Side-chain replacements in a minibinder against a bacterial GCN5-related N-acetyltransferase

Target acetyltransferase sequence: MTYVREGRPEETAELTGLALRSKAHWGYDEAFMAACRDELTVTPDDMAHGRTVVAEQDGRILGFTTLAGEPPEGALAMMFVEPDAIGRGVGRLLFEHTVARARRSGFVRLTIDADPNAESFYTAMGAVRIGSTPSGSVPGRALPLLELGLVGRRAD

Starting minibinder, 67 residues: RIPASFDPRWRIHLIPQPRGTRLRLLHGRELVSVRVAELTPEERELIFAWLAARQGEEEARAALAAD

Predicted starting complex, target first:
């Protein structure tokens, strides 16, 4: 059984490794991955105040999310799933749990700086592309900027 | 309120709105949200430098153009 729980402060190195493996899974080369390493480093601050949750099965962390910001505005700052767990519903489980948590905390919208390879996942989950934003790590790269509204429901 | 430098975990967004472009900065629990037109000259220079390093000076200037 896969369940979601808060991340623990001692797990930062494990989550950083997960993020690097997940990002590399899309086929980015070593130069690209090196440029992203600092961005993908999970810190003790990320673990504070329930901002990071993990999906766990049989003692193994399969993925995690991190929220940033303060109500009413925030971001889904990180979302990563182990490559061998992709396609098993872990991403949806994490996303839905994180959204419910954000809603309970008073967030009314979250932005997502989406990897292009993940954009279709987020739009299937209800996020809407509102533009693009420069990559913080890779010069010349722009990312889809998505927004998820947490109040009310979209028709159609 | 705008930091003198940005580590890689800052999220820096320029969001078009009917009343003008909004600058939004996120890092952990910190959120700064201001209209681009309300930036001080010093704040504008910091954001320009960040944008220019990533997408070039012409595109950075265009992104910060007053609304």
């Amino acid at each position: 059984m896969t369940y979601v729980r808060e991340g623990r402060p001692e797990e930062t190195a494990e989550l950083t490794g997960l993020a690097l493996r997940s990002k590399a899974h899309w086929g980015y080369d070593e130069a690209f991955m090196a440029a992203c390493r600092d961005e993908l480093t999970v810190t003790p601050d990320d673990m504070a105040h329930g901002r990071t949750v993990v999906a766990e099965q049989d003692g193994r962390i399969l993925g995690f999310t991190t929220l940033a910001g303060e109500p009413p505005e925030g971001a889904l700052a990180m979302m990563f799933v182990e490559p061998d767990a992709i396609g098993r519903g872990v991403g949806r489980l994490l996303f839905e749990h994180t959204v419910a948590r954000a809603r309970r905390s008073g967030f009314v919208r979250l932005t997502i700086d989406a990897d292009p390879n993940a954009e279709s996942f987020y739009t299937a989950m209800g996020a809407v592309r509102i533009g693009s934003t420069p990559s913080g790590s890779v010069p010349g790269r722009a990312l889809p900027l998505l927004e998820l509204g947490l109040v009310g429901r979209r028709a159609d | 309120r705008i930091p003198a430098s940005f580590d890689p975990r800052w999220r820096i967004h320029l969001i078009p709105q009917p009343r003008g472009t909004r600058l939004r900065l996120l890092h952990g629990r910190e959120l700064v949200s201001v209209r681009v037109a309300e930036l001080t000259p010093e704040e504008r220079e910091l954001i320009f430098a960040w944008l220019a390093a990533r997408q070039g000076e012409e595109e950075a200037r265009a992104a910060l153009a007053a609304d």

The site on the target comprised an acidic stretch from Asp38 to Asp46, a strand surface including Ala68, Glu73, Thr111 and Asp113, and a strand leading through Thr133 into a loop at Pro134. All structures and binding effects here were computed, and however plausible, none was measured. Each round was built on and compared with the best design so far, called the reference.

Round 1 tested K for R at a binder loop position, R9K. Arg9 had hydrogen-bonded to the backbone of target Glu39 and Thr41, packed against Glu39 and formed a salt bridge with Asp46. Predicted affinity was higher, and the variant became the reference. Lysine kept the polar contacts without the packing, so its own contacts did not explain the gain.

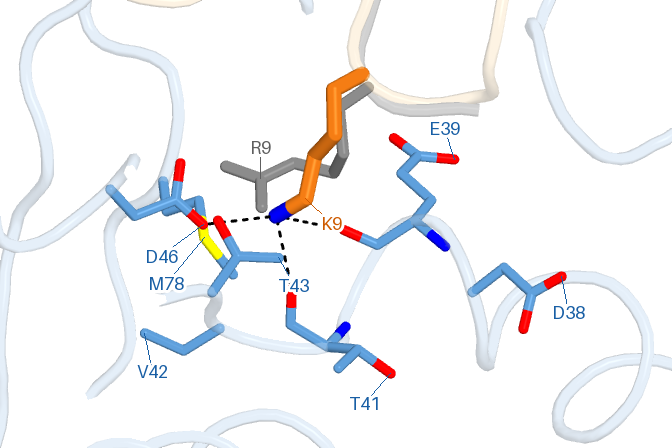
R9K near target Glu39, Thr41 and Asp46, with the old side chain gray, the new one orange and target residues blue. Throughout, dashed lines are the polar contacts of just the one model drawn; the text follows the consensus of the predictions, so the two can differ.

Round 2 combined L26I+E30R+L31M on the binder's second and third strands. Leu26 had rested on target Gly74 and Leu31 on target Glu73, while Glu30 grazed target Gly69. The combination came out ahead in the prediction and was kept. Ile26 additionally reached target Ala68, and the other two retained their partners. Better packing may have helped, but no replacement was isolated.

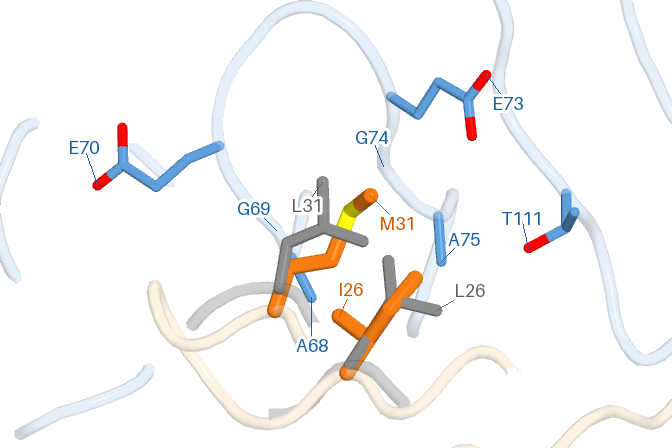
L26I and L31M beside target Ala68, Glu73 and Gly74.

Round 3 made R24H on the second strand, where Arg24 had formed a salt bridge with target Glu73. The replacement was expected to enhance affinity and was carried forward. His24 packed against and hydrogen-bonded to target Thr111, and binder His13 also gained a bond to that threonine. A compact polar side chain probably suited the space around its hydroxyl.

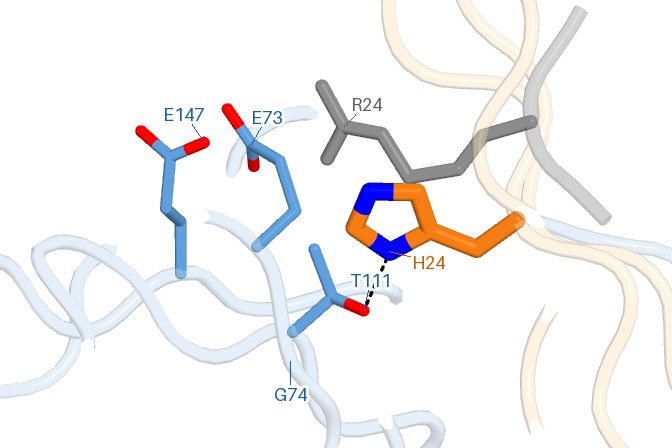
R24H with target Glu73, Thr111 and Glu147.

Round 4 tried L14N+R29Q+W50F. Binder Leu14 and Trp50 had both leaned on target Pro134, and Arg29 had lain along target Asp45, Asp46, Ala48 and Arg51, pairing its charge with Asp45. The variant was inferior by the score and was dropped. Gln29 made backbone hydrogen bonds but no salt bridge, and neither Asn14 nor Phe50 covered the proline. Either loss could have mattered.

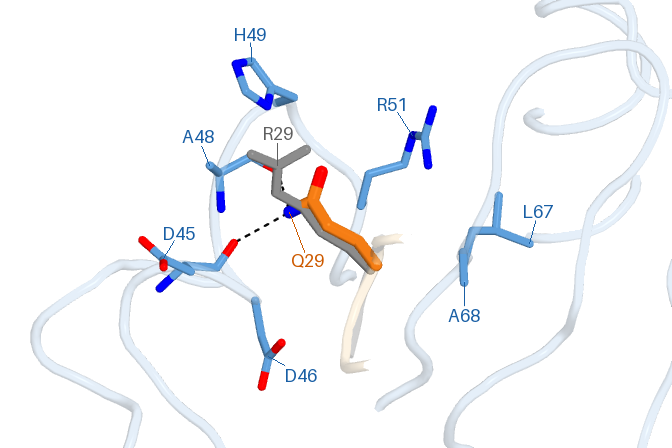
R29Q among target Asp45, Asp46, Ala48 and Arg51.

Round 5 introduced I12N+H24S+R54W. The Ile12 backbone had bonded to target Thr133, His24 to target Thr111, and the helix residue Arg54 to the target backbone at Gly136 and Gly140. Predicted affinity was much lower, so the reference stood. No reliable bound arrangement emerged, leaving the cause unresolved.

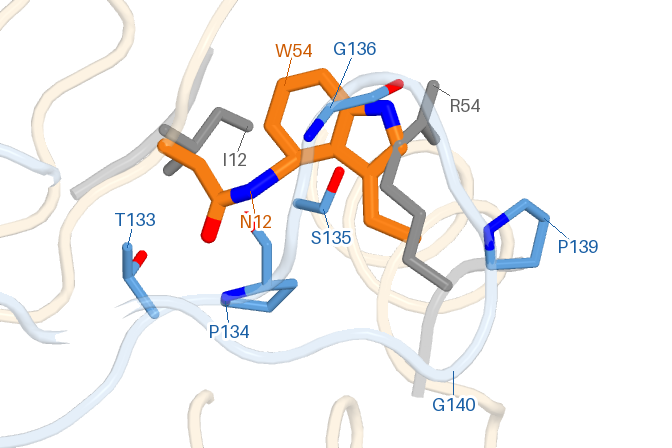
R54W and I12N overlaid on the reference pose, near target Thr133, Gly136 and Gly140.

Round 6 paired K9Q+R54Q. Lys9 had engaged target Thr41 and Asp46, while Arg54 held the target's Gly136 loop. The pair came out far behind in the prediction and was discarded. The binder could not be placed with confidence. Removing positive side chains from two separate anchor points was a plausible cause, though their shares were unknown.

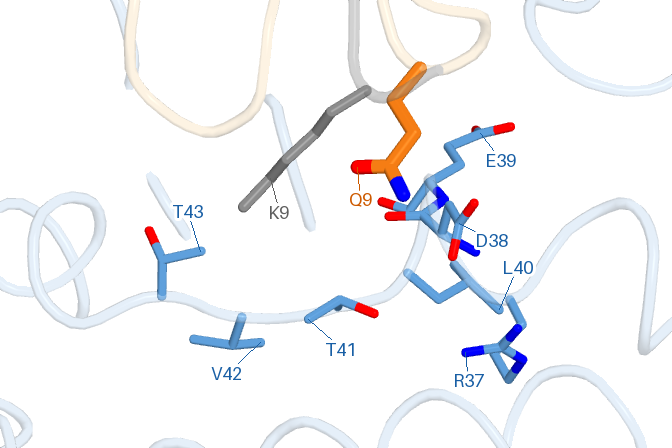
K9Q overlaid on the reference pose, near target Asp38, Glu39 and Thr41.

Round 7 tested P8S+I15V. In the binder's loop, Pro8 had touched target Asp38, and on the first strand Ile15 had touched target Thr111. This variant was superior by the score and became the reference. Ser8 added a hydrogen bond to target Asp38, whereas Val15 made only glancing contact. Offering the carboxylate a donor, which proline lacks, may have contributed.

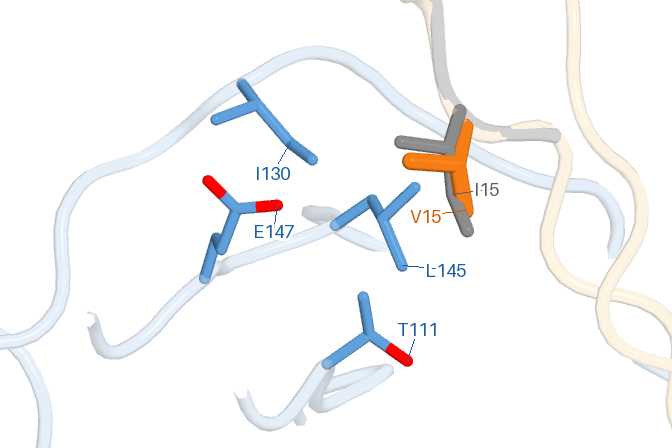
I15V facing target Thr111, Ile130, Leu145 and Glu147.

Round 8 made I12M+L14H. Both binder residues had bonded through their backbones to target Thr133, and Leu14 also covered target Pro134. The replacements were expected to reduce affinity and were not kept. Those contacts survived, but binder Arg29 lost a backbone bond to target Asp46 and Met31 left target Ala68. The local contacts offered no clear explanation.

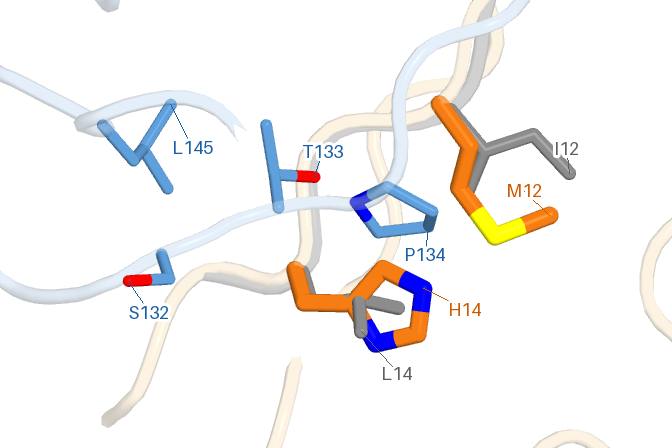
L14H and I12M alongside target Ser132, Thr133 and Pro134.

Round 9 combined W10Y+H13Q+R30Y. Trp10 had skimmed target Gly136, His13 had hydrogen-bonded to target Thr111 and Asp113, and Arg30 had formed a salt bridge with target Asp45. Predicted affinity was about the same, and the reference stayed. Gln13 preserved both hydrogen bonds, Tyr30 bonded to target Asp45, and Tyr10 remained peripheral. The new polar groups apparently stood in for the old.

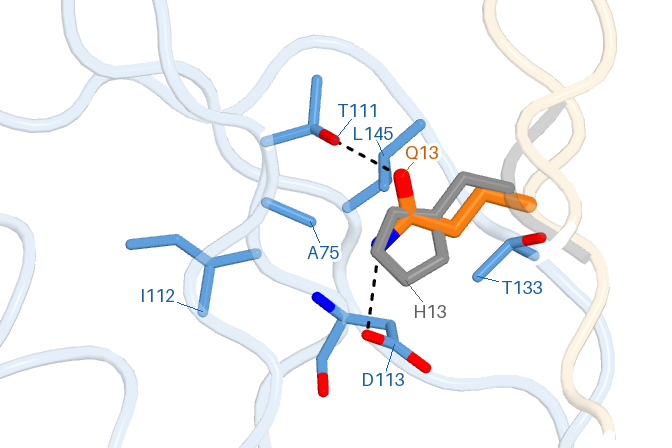
H13Q with target Thr111, Asp113 and Leu145.

Round 10 tried L51I in the binder's helix, where Leu51 had only brushed target Pro134. The prediction came out about level, and leucine was retained. Ile51 was equally marginal, which probably explained the indifference.

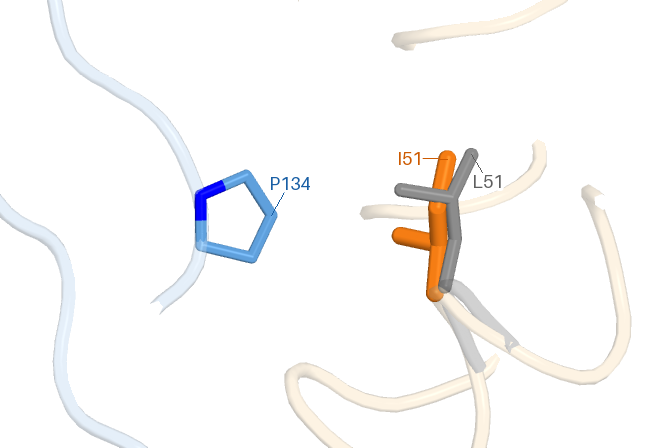
L51I near target Pro134.

Round 11 introduced V15R+R29T. Val15 had sat loosely by target Thr111 and Glu147, while Arg29 held its salt bridge to target Asp45. Predicted affinity was lower, and both were dropped. Arg15 paired with target Glu73 and Glu147 but approached the positive target Arg109. Thr29 lacked the bridge to target Asp45, and binder Arg30 lost its own. The new ion pairs seemingly failed to offset those costs.

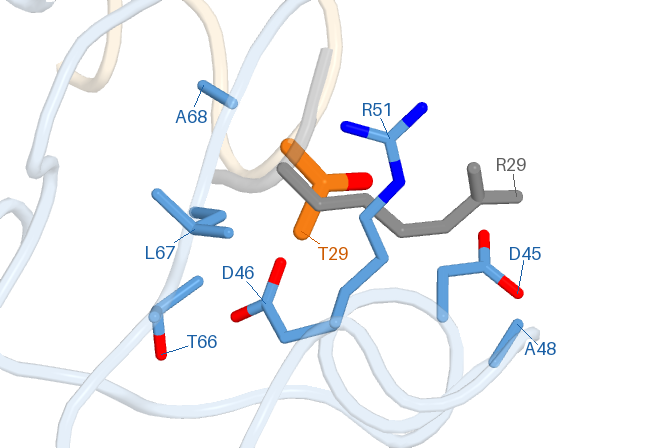
R29T beside target Asp45, Asp46 and Arg51.

Round 12 made M31W on the third strand. Met31 had lain across target Ala68, Gly69, Glu73 and Gly74. The variant was far inferior by the score and was set aside. Trp31 traded target Ala68 for Ala75, which binder Ile26 ceased to touch. The rigid indole may have crowded a surface that the slimmer leucine and methionine could fit.

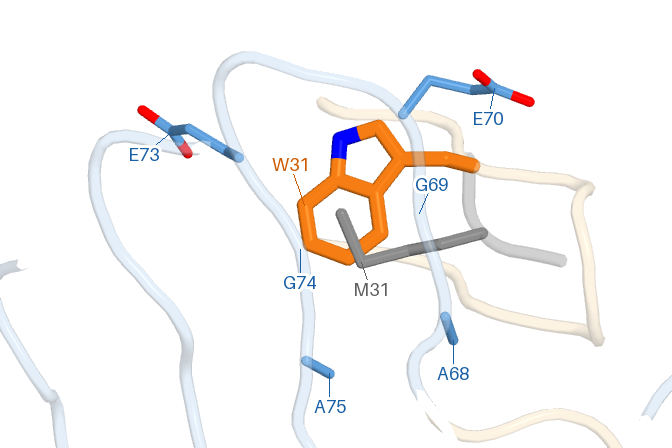
M31W over target Ala68, Glu73, Gly74 and Ala75.

Round 13 paired S33A+Q55M. Ser33 had grazed target Glu73, and Gln55 in the helix had rested against target Pro134. The pair came out ahead in the prediction and was adopted. Ala33 had no persistent contact, Met55 stayed on the proline, and binder Arg22 gained a salt bridge to target Glu73, albeit near target Arg109. Either that bridge or a more hydrophobic partner for the proline could have helped.

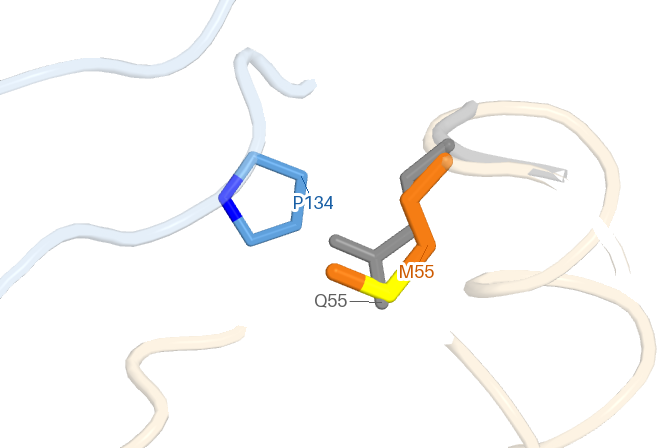
Q55M against target Pro134.

Round 14 tested L14F. Leu14 had combined packing against target Pro134 with a backbone bond to target Thr133. The replacement was expected to reduce affinity, so leucine stayed. Phe14 kept the packing but lost the bond, suggesting that the larger ring disturbed the strand's fit.

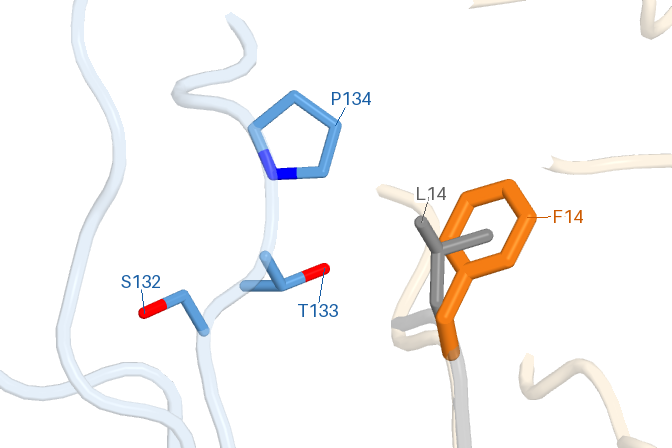
L14F beside target Ser132, Thr133 and Pro134.

Round 15 tried H13Y. His13 had bonded to target Thr111 and Asp113 while also nestling against Ile112 and Leu145 of the target. Predicted affinity was much lower, and the reference was unchanged. Of the two hydrogen bonds, Tyr13 kept only that to target Asp113, and binder Ser8 and Ile12 lost theirs too. Tyrosine was probably too large to bridge both partners as histidine and glutamine had.

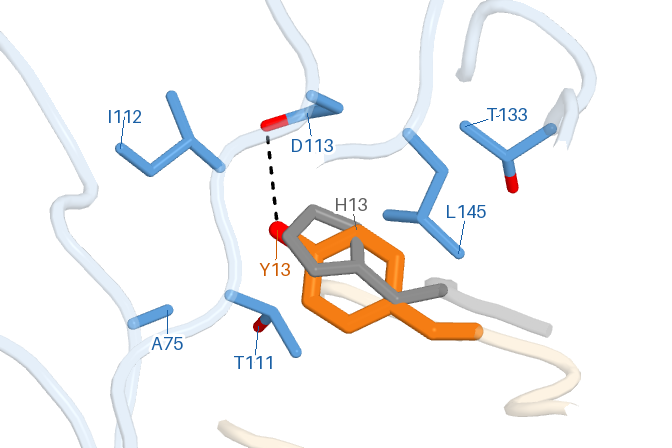
H13Y among target Thr111, Ile112, Asp113 and Leu145.

Round 16 made I26F, where Ile26 had been touching target Ala75. The variant fell far behind in the prediction and was discarded. Phe26 reached target Ala68 as well, but binder Ser8 lost target Asp38 and Lys9 lost its bond to target Thr41. The added bulk may have shifted the binder and loosened that loop.

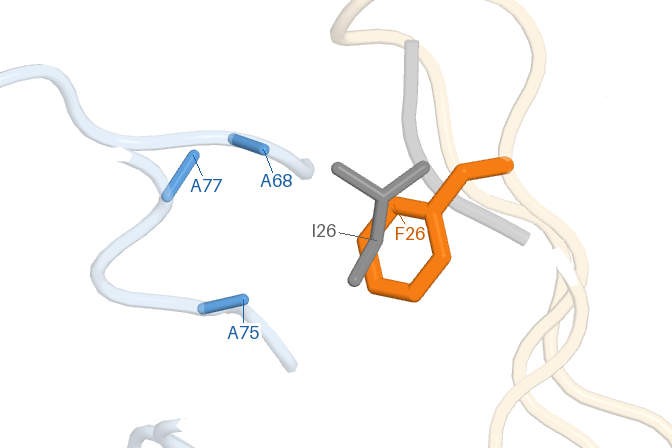
I26F with target Ala68, Ala75 and Ala77.

Round 17 combined G28F+M31K. Gly28, in a binder loop, had lightly touched target Asp46, Thr66, Ala68 and Ala77, and Met31 had covered target Ala68, Glu73 and Gly74. The pair was expected to reduce affinity greatly and was not kept. No dependable pose was found. Lost glycine flexibility, extra bulk or a charge at a packing position were all possible causes.

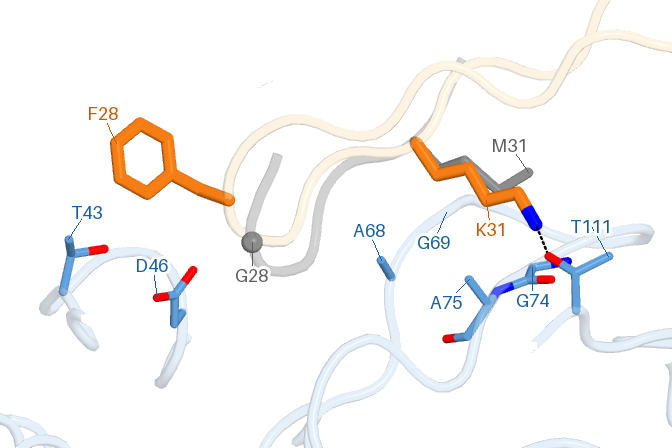
M31K and G28F overlaid on the reference pose, near target Asp46, Ala68 and Gly74.

The best design overall was the reference from round 13, carrying P8S+R9K+I15V+R24H+L26I+E30R+L31M+S33A+Q55M. Its predicted affinity was much higher than that of the starting design, and its interface was modelled with confidence.

Final sequence: RIPASFDSKWRIHLVPQPRGTRLHLIHGRRMVAVRVAELTPEERELIFAWLAARMGEEEARAALAAD

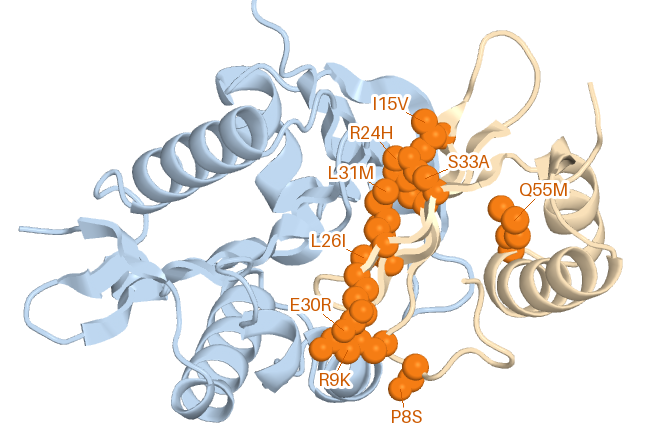
The final complex, with the target pale blue, the binder pale orange and side chains that differ from the start as orange spheres.

For this target, the predictions favored compact hydrogen-bonding side chains facing Thr111 and Asp113: histidine at binder positions 13 and 24, with glutamine tolerated at 13 in one combination. Along the target's acidic stretch they favored a donor at binder position 8 and the positive Lys9, Arg11, Arg29 and Arg30, although tyrosine was tolerated at 30 in that same combination. The preferred design bonded to target Thr133 through the backbone of binder residues 12 and 14, surrounded target Pro134 with the hydrophobic Leu14, Trp50 and Met55, and held the adjoining loop with Arg54. Several of these preferences rested only on grouped replacements.

Over the target's alanine- and glycine-rich surface, the predictions favored medium-sized nonpolar side chains at binder positions 26 and 31. They disfavored large aromatic replacements at 13, 14, 26 and 31, each tested alone, as well as combinations that removed the positive charge at 9, 29 or 54.